Interviewer: The target is small ribosomal subunit protein uS15 from Hyperthermus butylicus.

Target sequence: MAGKRRKKGRSHSTRPATPTVPKWIQYDPEEIEEIIVDLARKGYGPSMIGIILRDQFGIPLVKPILGKSITEVLEERGIKMVVPEDLFRLIEKAVNLRRHLEEHPKDTHAKKGLLDLESKIRRLAEYYKRVGKLPRDWKYDPQQAKLLVAGGLYREEKPAS

Starting minibinder: GPEEHERAIDDGIMLFIELLDVMKEKGIDDEASLEQAPDLMARQRHEEDPEEQRRLYREIRRLLERLIAEGRRQ

Backbone model:
């Protein structure tokens, strides 16, 4: 009896299931959402959460599986970013660079880098204010930036009930 | 690796800011242009295949260079 070789398909009835089953098929949608929430509570932004899901959990893309993005999952759980992730990353770098300059005040390369970085922060904030992702009166202030970063990327809201 | 991926994200952010500056300088603020650039940048940031990520970066850079060239006015 000559066996026919099948192309990759959705049916797995003819294959050993356990050693070859894709990892992400082991998780139902609610389990994936809990992993996302757990990673966010550890401080990972949506971009890094996506990478961790692929690399460590074998989950290639969240939106086709859940019908919603990582950010949407977090928002449903009351976990919201204080500013867009990209902007937070730049502000975090600026805070770290200012701390470096306190210890190394004559590092002229770092000084120039900080000025360039703060210019980019203001440009990106201008864009987000225009598209409605930041309050129109939002301003970059280095002292407030330290507090913002110390509080982390997310704020968690309690449900009303 | 995570370190290489984070650098690619940072490079994408910097390219996006440069594109925004050029669009503002050229007076390009229509809805389609504002949506197309962020979408390409998001794809570039999340792409795990290094060759495809590099291809997306080059595509974004070509868009930027076209916008610069088209706006050469007095």
């Amino acid at each position: 009896m000559a066996g026919k070789r099948r192309k990759k398909g959705r049916s797995h009835s003819t294959r050993p299931a356990t050693p070859t089953v894709p990892k992400w098929i082991q998780y139902d949608p609610e389990e994936i959402e809990e992993i996302i929430v757990d990673l966010a509570r550890k401080g990972y932004g949506p971009s890094m959460i996506g990478i961790i899901l692929r690399d460590q959990f074998g989950i290639p893309l969240v939106k086709p599986i859940l019908g919603k993005s990582i950010t949407e999952v977090l928002e449903e759980r009351g976990i919201k970013m204080v500013v867009p992730e990209d902007l937070f990353r730049l502000i975090e770098k600026a805070v770290n660079l200012r701390r470096h300059l306190e210890e190394h005040p004559k590092d002229t390369h770092a000084k120039k880098g900080l000025l360039d970085l703060e210019s980019k922060i203001r440009r990106l904030a201008e864009y987000y204010k225009r598209v409605g992702k930041l309050p129109r009166d939002w301003k970059y202030d280095p002292q407030q930036a330290k507090l913002l970063v110390a509080g982390g990327l997310y704020r968690e809201e309690k449900p009303a009930s | 690796g995570p370190e290489e991926h984070e650098r690619a994200i940072d490079d994408g952010i910097m390219l996006f800011i440069e594109l925004l500056d050029v669009m503002k300088e050229k007076g390009i603020d229509d809805e389609a242009s504002l949506e197309q650039a962020p979408d390409l940048m998001a794809r570039q940031r999340h792409e795990e295949d290094p060759e495809e990520q590099r291809r997306l970066y080059r595509e974004i850079r070509r868009l930027l260079e076209r916008l610069i060239a088209e706006g050469r006015r007095q």

The structures and binding effects here, however plausible, are computed rather than measured.

Is the binder substitution F16V likely to hurt the interaction with the target?

Designer: Yes, it is predicted to hurt. Valine replaces a large aromatic ring in helix 1 with a small branched group. Neither design settles into a reliable pose, so contacts cannot explain the decline. The starting design remains the reference.

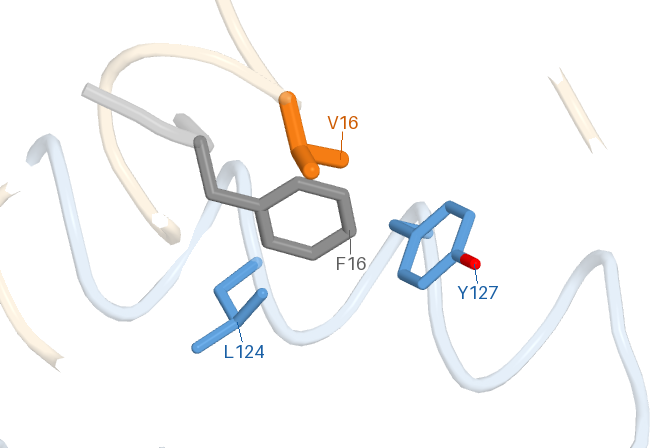
F16V with target Leu124 and Tyr127, showing the old side chain in gray, the new one in orange and target residues in blue. Only one of the repeated predictions is pictured each time, with dashes for its possible hydrogen bonds; the text counts only contacts that most of the models share.

Interviewer: Would M14D make the binder better?

Designer: Probably, yes, and by a large predicted margin. With Met14 in helix 1, the binder has no dependable placement. Now it has one, with Asp14 forming a salt bridge to target Lys120. A negative charge plausibly suits that lysine better than a hydrophobic chain does. This variant becomes the reference.

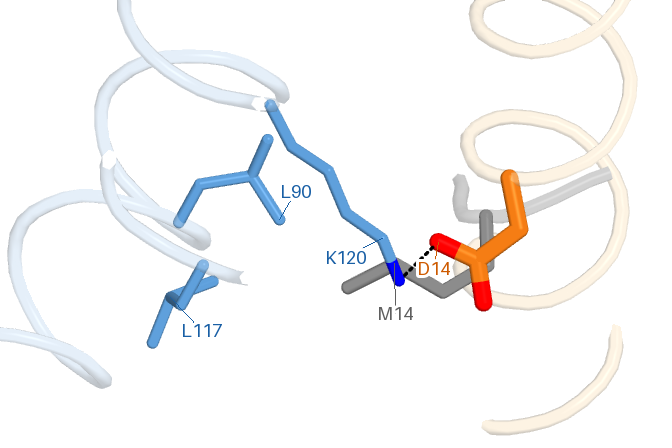
M14D with target Leu90, Leu117 and Lys120.

Interviewer: Do I9P, E35Q, P38H and A42F together render the binder less effective?

Designer: Yes, far less effective in the prediction. In helix 1, Pro9 loses the contact Ile9 makes with target Arg89. In helix 2, His38 rests against target Tyr127, which Pro38 only grazes; Phe42 gains a faint contact with target Asp86; and position 35 stays unengaged. The pose shifts, and binder Asp10 loses its salt bridge to target Arg89 while binder Asp11 gains one. Proline may disrupt helix 1, but no substitution can be blamed individually. None is kept.

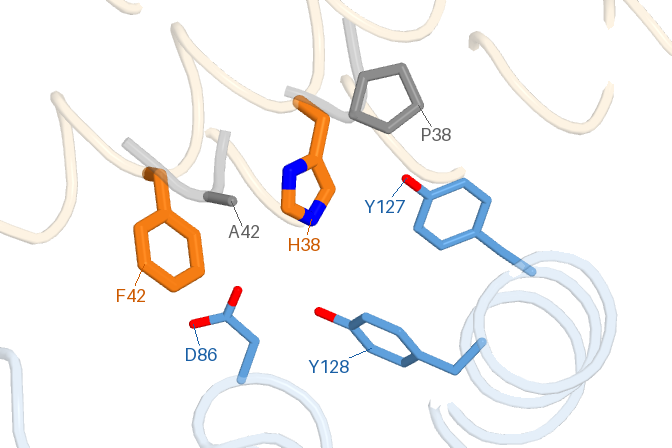
P38H and A42F with target Asp86, Tyr127 and Tyr128.

Interviewer: Does I9D leave binding better or worse than the reference?

Designer: Worse, as modelled. An aspartate might seem a natural partner for target Arg89, yet it makes no lasting contact where Ile9 lies against that residue. The binder moves, and its Asp10 again loses the bridge to Arg89. I infer that position 9 serves better as nonpolar packing against the arginine's long side chain. Ile9 stays.

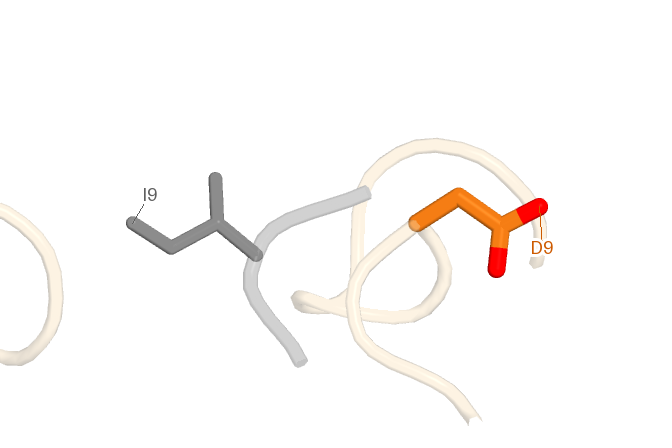
I9D, with the old binder laid onto the new pose and no target residue close enough to draw.

Interviewer: Which direction does binding move with P2D, E6D, E25K and L34F?

Designer: Nowhere much; predicted binding stays about flat. In helix 1, Asp2 gives up proline's contact with target Ile51, Asp6 keeps a backbone hydrogen bond to target Arg89 and adds a salt bridge, and position 25 remains free. In helix 2, Phe34 meets target Tyr127 as leucine does. The pose shifts, pairing binder Asp29 with target Arg130 but breaking the bridge from binder Arg45 to target Asp86. Gains and losses may cancel, and the reference stands.

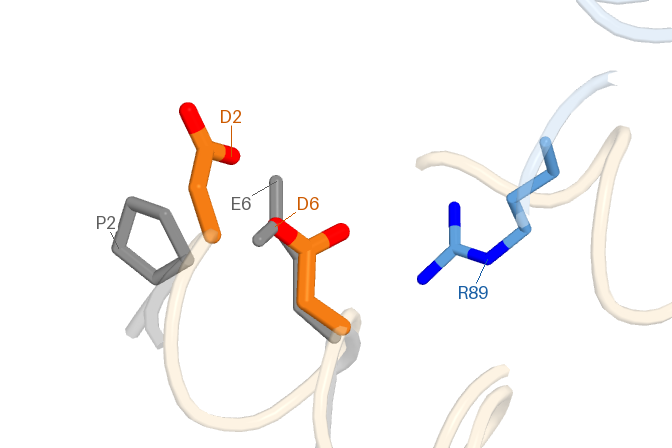
E6D and P2D with target Arg89, the old binder laid onto the new pose.

Interviewer: How does L20Y affect the thermodynamic favorability of binding?

Designer: It is predicted to go down. Leu20 in helix 1 sits against target Tyr127, and tyrosine keeps that contact while also reaching target Glu126. Other contacts appear, but binder Leu34 leaves target Tyr127 and binder Ile9 leaves target Arg89. The larger ring may unsettle the surrounding fit, so Leu20 stays.

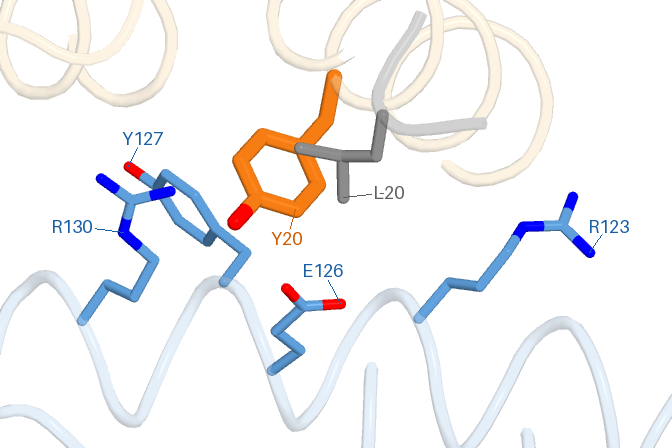
L20Y with target Arg123, Glu126, Tyr127 and Arg130.

Interviewer: Is F16L likely to hurt the interaction?

Designer: Yes, the predicted damage is severe. In the reference, Phe16 nestles against target Leu124 and Tyr127; with leucine, the binder can no longer be placed reliably. Since valine also fares worse, hydrophobicity alone seems insufficient, and the ring's size or flat face probably matters. Phe16 is retained.

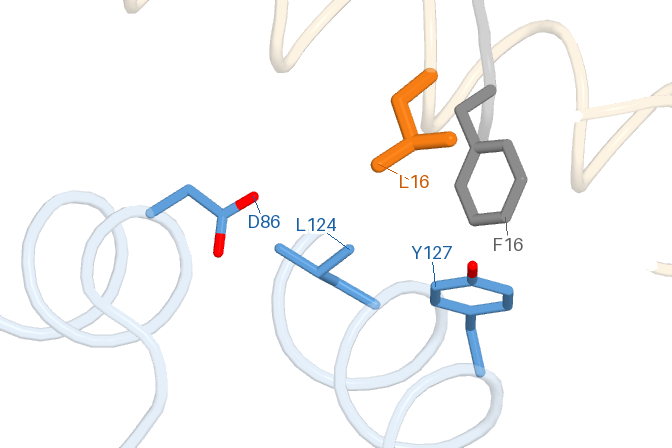
F16L with target Asp86, Leu124 and Tyr127.

Interviewer: Would P38N make the binder better?

Designer: Probably, yes; the prediction improves. Pro38 in helix 2 just brushes target Tyr127, whereas Asn38 hydrogen bonds to target Tyr128. Binder His46 and Glu48 also gain hydrogen bonds, to target Glu85 and Arg54 respectively. The benefit could come from those bonds or from removing a proline, which tends to strain a helix. This is the new reference.

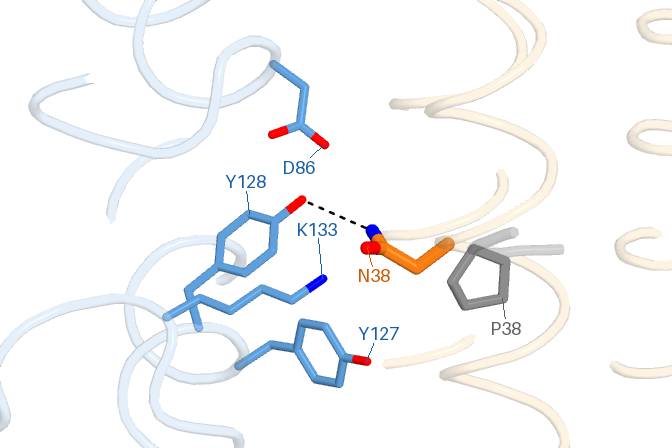
P38N with target Asp86, Tyr127, Tyr128 and Lys133.

Interviewer: Does H46K render the binder less effective?

Designer: No, it is expected to be about equally effective. His46 in helix 2 touches target Pro46 and hydrogen bonds to target Glu85, while lysine lies against target Thr71 instead. Binder Arg45 picks up packing with Glu85, so small rearrangements may compensate. The reference keeps histidine.

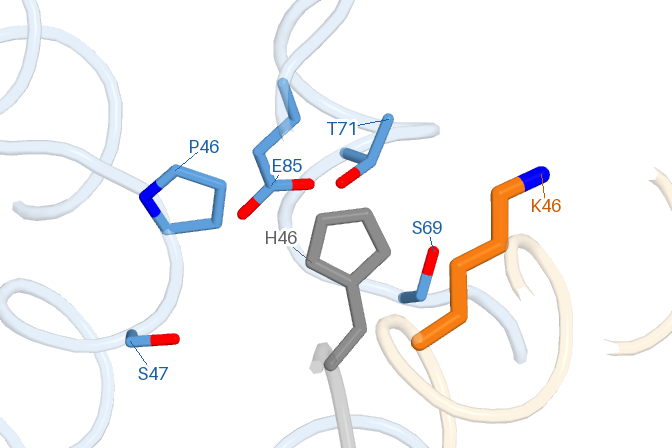
H46K with target Pro46, Ser47, Ser69, Thr71 and Glu85.

Interviewer: Tell me whether R43Q leaves binding better or worse than the reference.

Designer: Neither; computed binding looks about equal. At this helix 2 position, neither side chain holds a contact with the target, which probably explains why losing the charge matters little. Nearby contacts reshuffle, and the reference is unchanged.

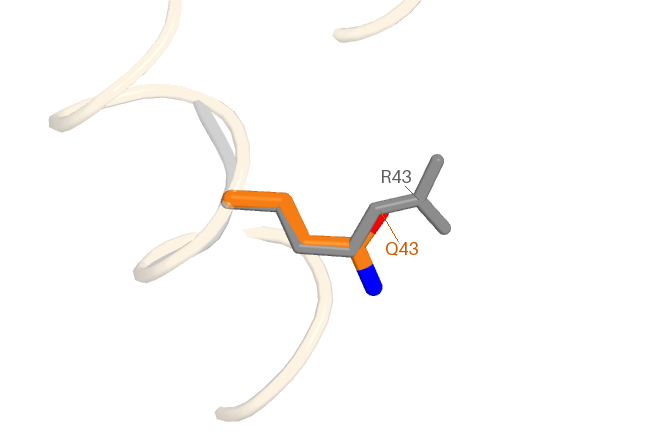
R43Q, with the old binder laid onto the new pose and no target residue near enough to draw.

Interviewer: Which way does binding move with M41Q, R43Q, I60A and E65K?

Designer: Slightly upward, in the prediction. In helix 2, Gln41 loses methionine's marginal contact with target Asp86. Position 43, and positions 60 and 65 in helix 3, have no persistent target partner before or after. Binder Arg45 loses a backbone hydrogen bond to target Ser47, so the contacts don't explain the gain. R43Q alone looks neutral, and the others are not isolated. All four enter the reference.

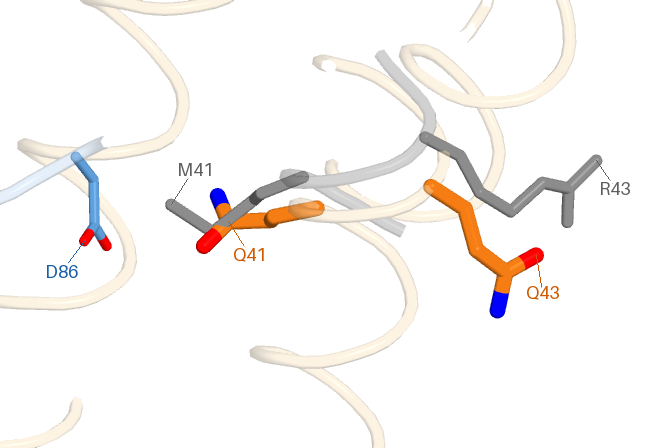
R43Q and M41Q with target Asp86.

Interviewer: How is the favorability of binding affected by N38I?

Designer: It is essentially unaffected, as modelled. Isoleucine replaces the hydrogen bond to target Tyr128 with packing against the same residue. That bond therefore looks dispensable, and the earlier gain may owe more to removing proline or simply reaching Tyr128. Asn38 stays.

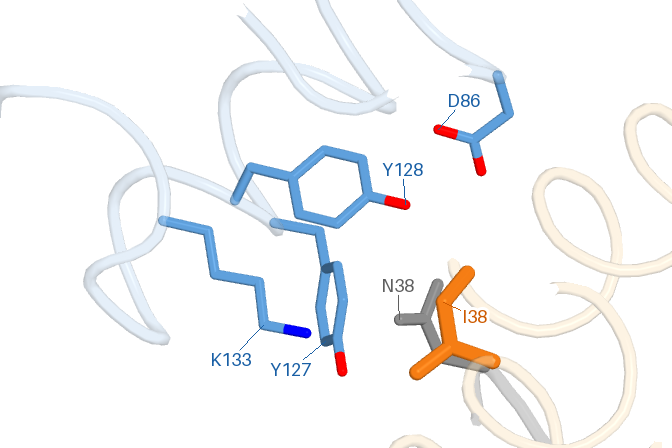
N38I with target Asp86, Tyr127, Tyr128 and Lys133.

Interviewer: Are D10Y, I17E, R45L and E48A likely to hurt the interaction?

Designer: Yes, they are predicted to hurt badly, leaving no trustworthy pose. In the reference's helix 1, Asp10 bridges to target Arg89 and Lys93, and Ile17 fits against target Lys120, Arg123 and Leu124. Arg45 in helix 2 pairs with target Glu85 and Asp86. Glu48, in a binder loop, hydrogen bonds to the target backbone at Val62 and Lys63. The variant removes those charged partners and puts a charge at a packing site. Any of these could contribute, and none is kept.

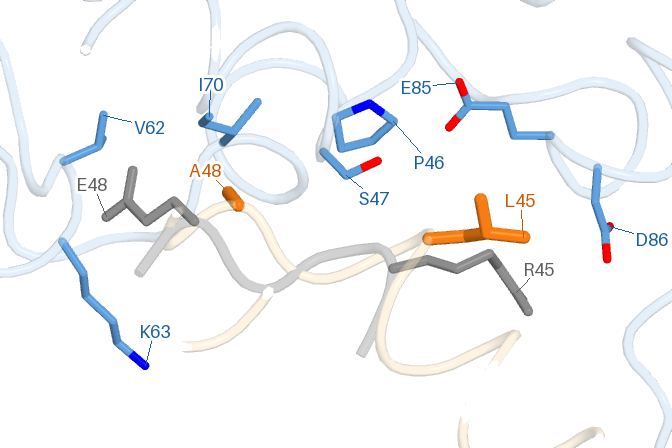
E48A and R45L with target Pro46, Ser47, Val62, Lys63, Ile70, Glu85 and Asp86.

Interviewer: Would N38H make the binder better?

Designer: Probably not; predicted binding is worse. Histidine keeps a hydrogen bond to target Tyr128 and adds packing against both it and target Tyr127, so the contacts alone don't explain the loss. Because asparagine and isoleucine both do better, I suspect the rigid ring fits awkwardly beside the tyrosines. The reference keeps Asn38.

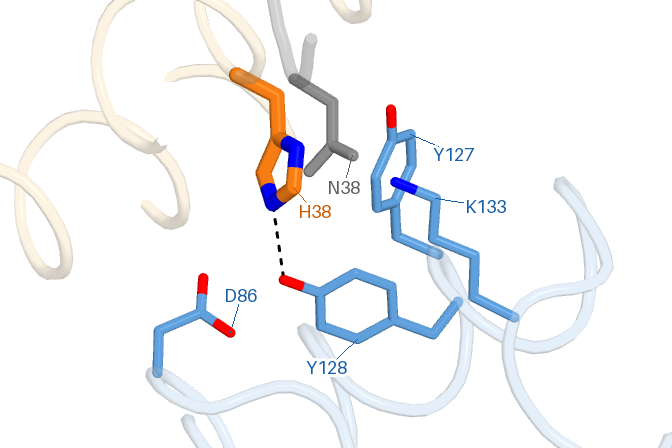
N38H with target Asp86, Tyr127, Tyr128 and Lys133.

Interviewer: Which design comes out best overall?

Designer: The one carrying M14D, P38N, M41Q, R43Q, I60A and E65K. It is predicted to bind far better than the start, with a confidently modelled interface.

Final sequence: GPEEHERAIDDGIDLFIELLDVMKEKGIDDEASLEQANDLQAQQRHEEDPEEQRRLYREARRLLKRLIAEGRRQ

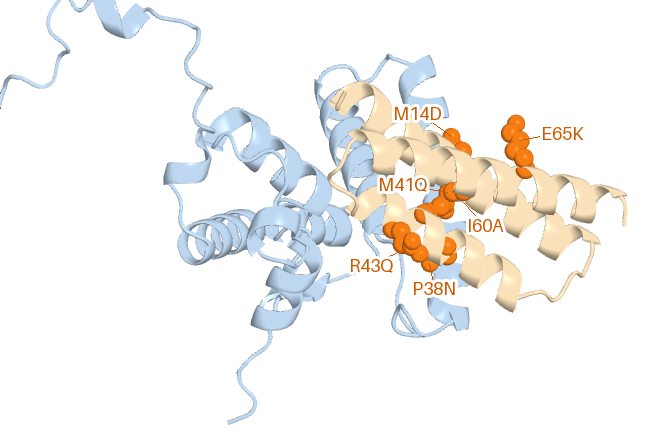
The whole final complex, with the target pale blue, the binder pale orange and side chains that differ from the start as orange spheres.

Interviewer: What does this target want from a binder?

Designer: The predictions favor a helix 1 that combines acidic and hydrophobic side chains. Binder Asp14, facing target Lys120, has the clearest support among the acids. Binder Glu6 and Asp10 engage target Arg89, Asp10 also reaches target Lys93, and binder Asp21 pairs with target Arg123. Among them, binder Ile9, Ile13, Phe16, Ile17 and Leu20 form a nonpolar stripe, with the Phe16 ring against target Leu124 and Tyr127.

The target's acidic spots take positive partners: binder Lys24 for Glu126, and binder Arg45 for Glu85 and Asp86. Binder Glu31 meets target Arg130, and binder Glu48 holds the target loop at Val62 and Lys63, though none of these is tested alone. Position 38 favors a moderate side chain, asparagine or isoleucine, beside target Tyr128, while binder positions 43 and 46 tolerate the substitutions tried.

The predictions argue against shrinking Phe16, placing aspartate at 9, tyrosine at 20 or histidine at 38, and changing the chemistry of Asp10, Ile17, Arg45 and Glu48 together.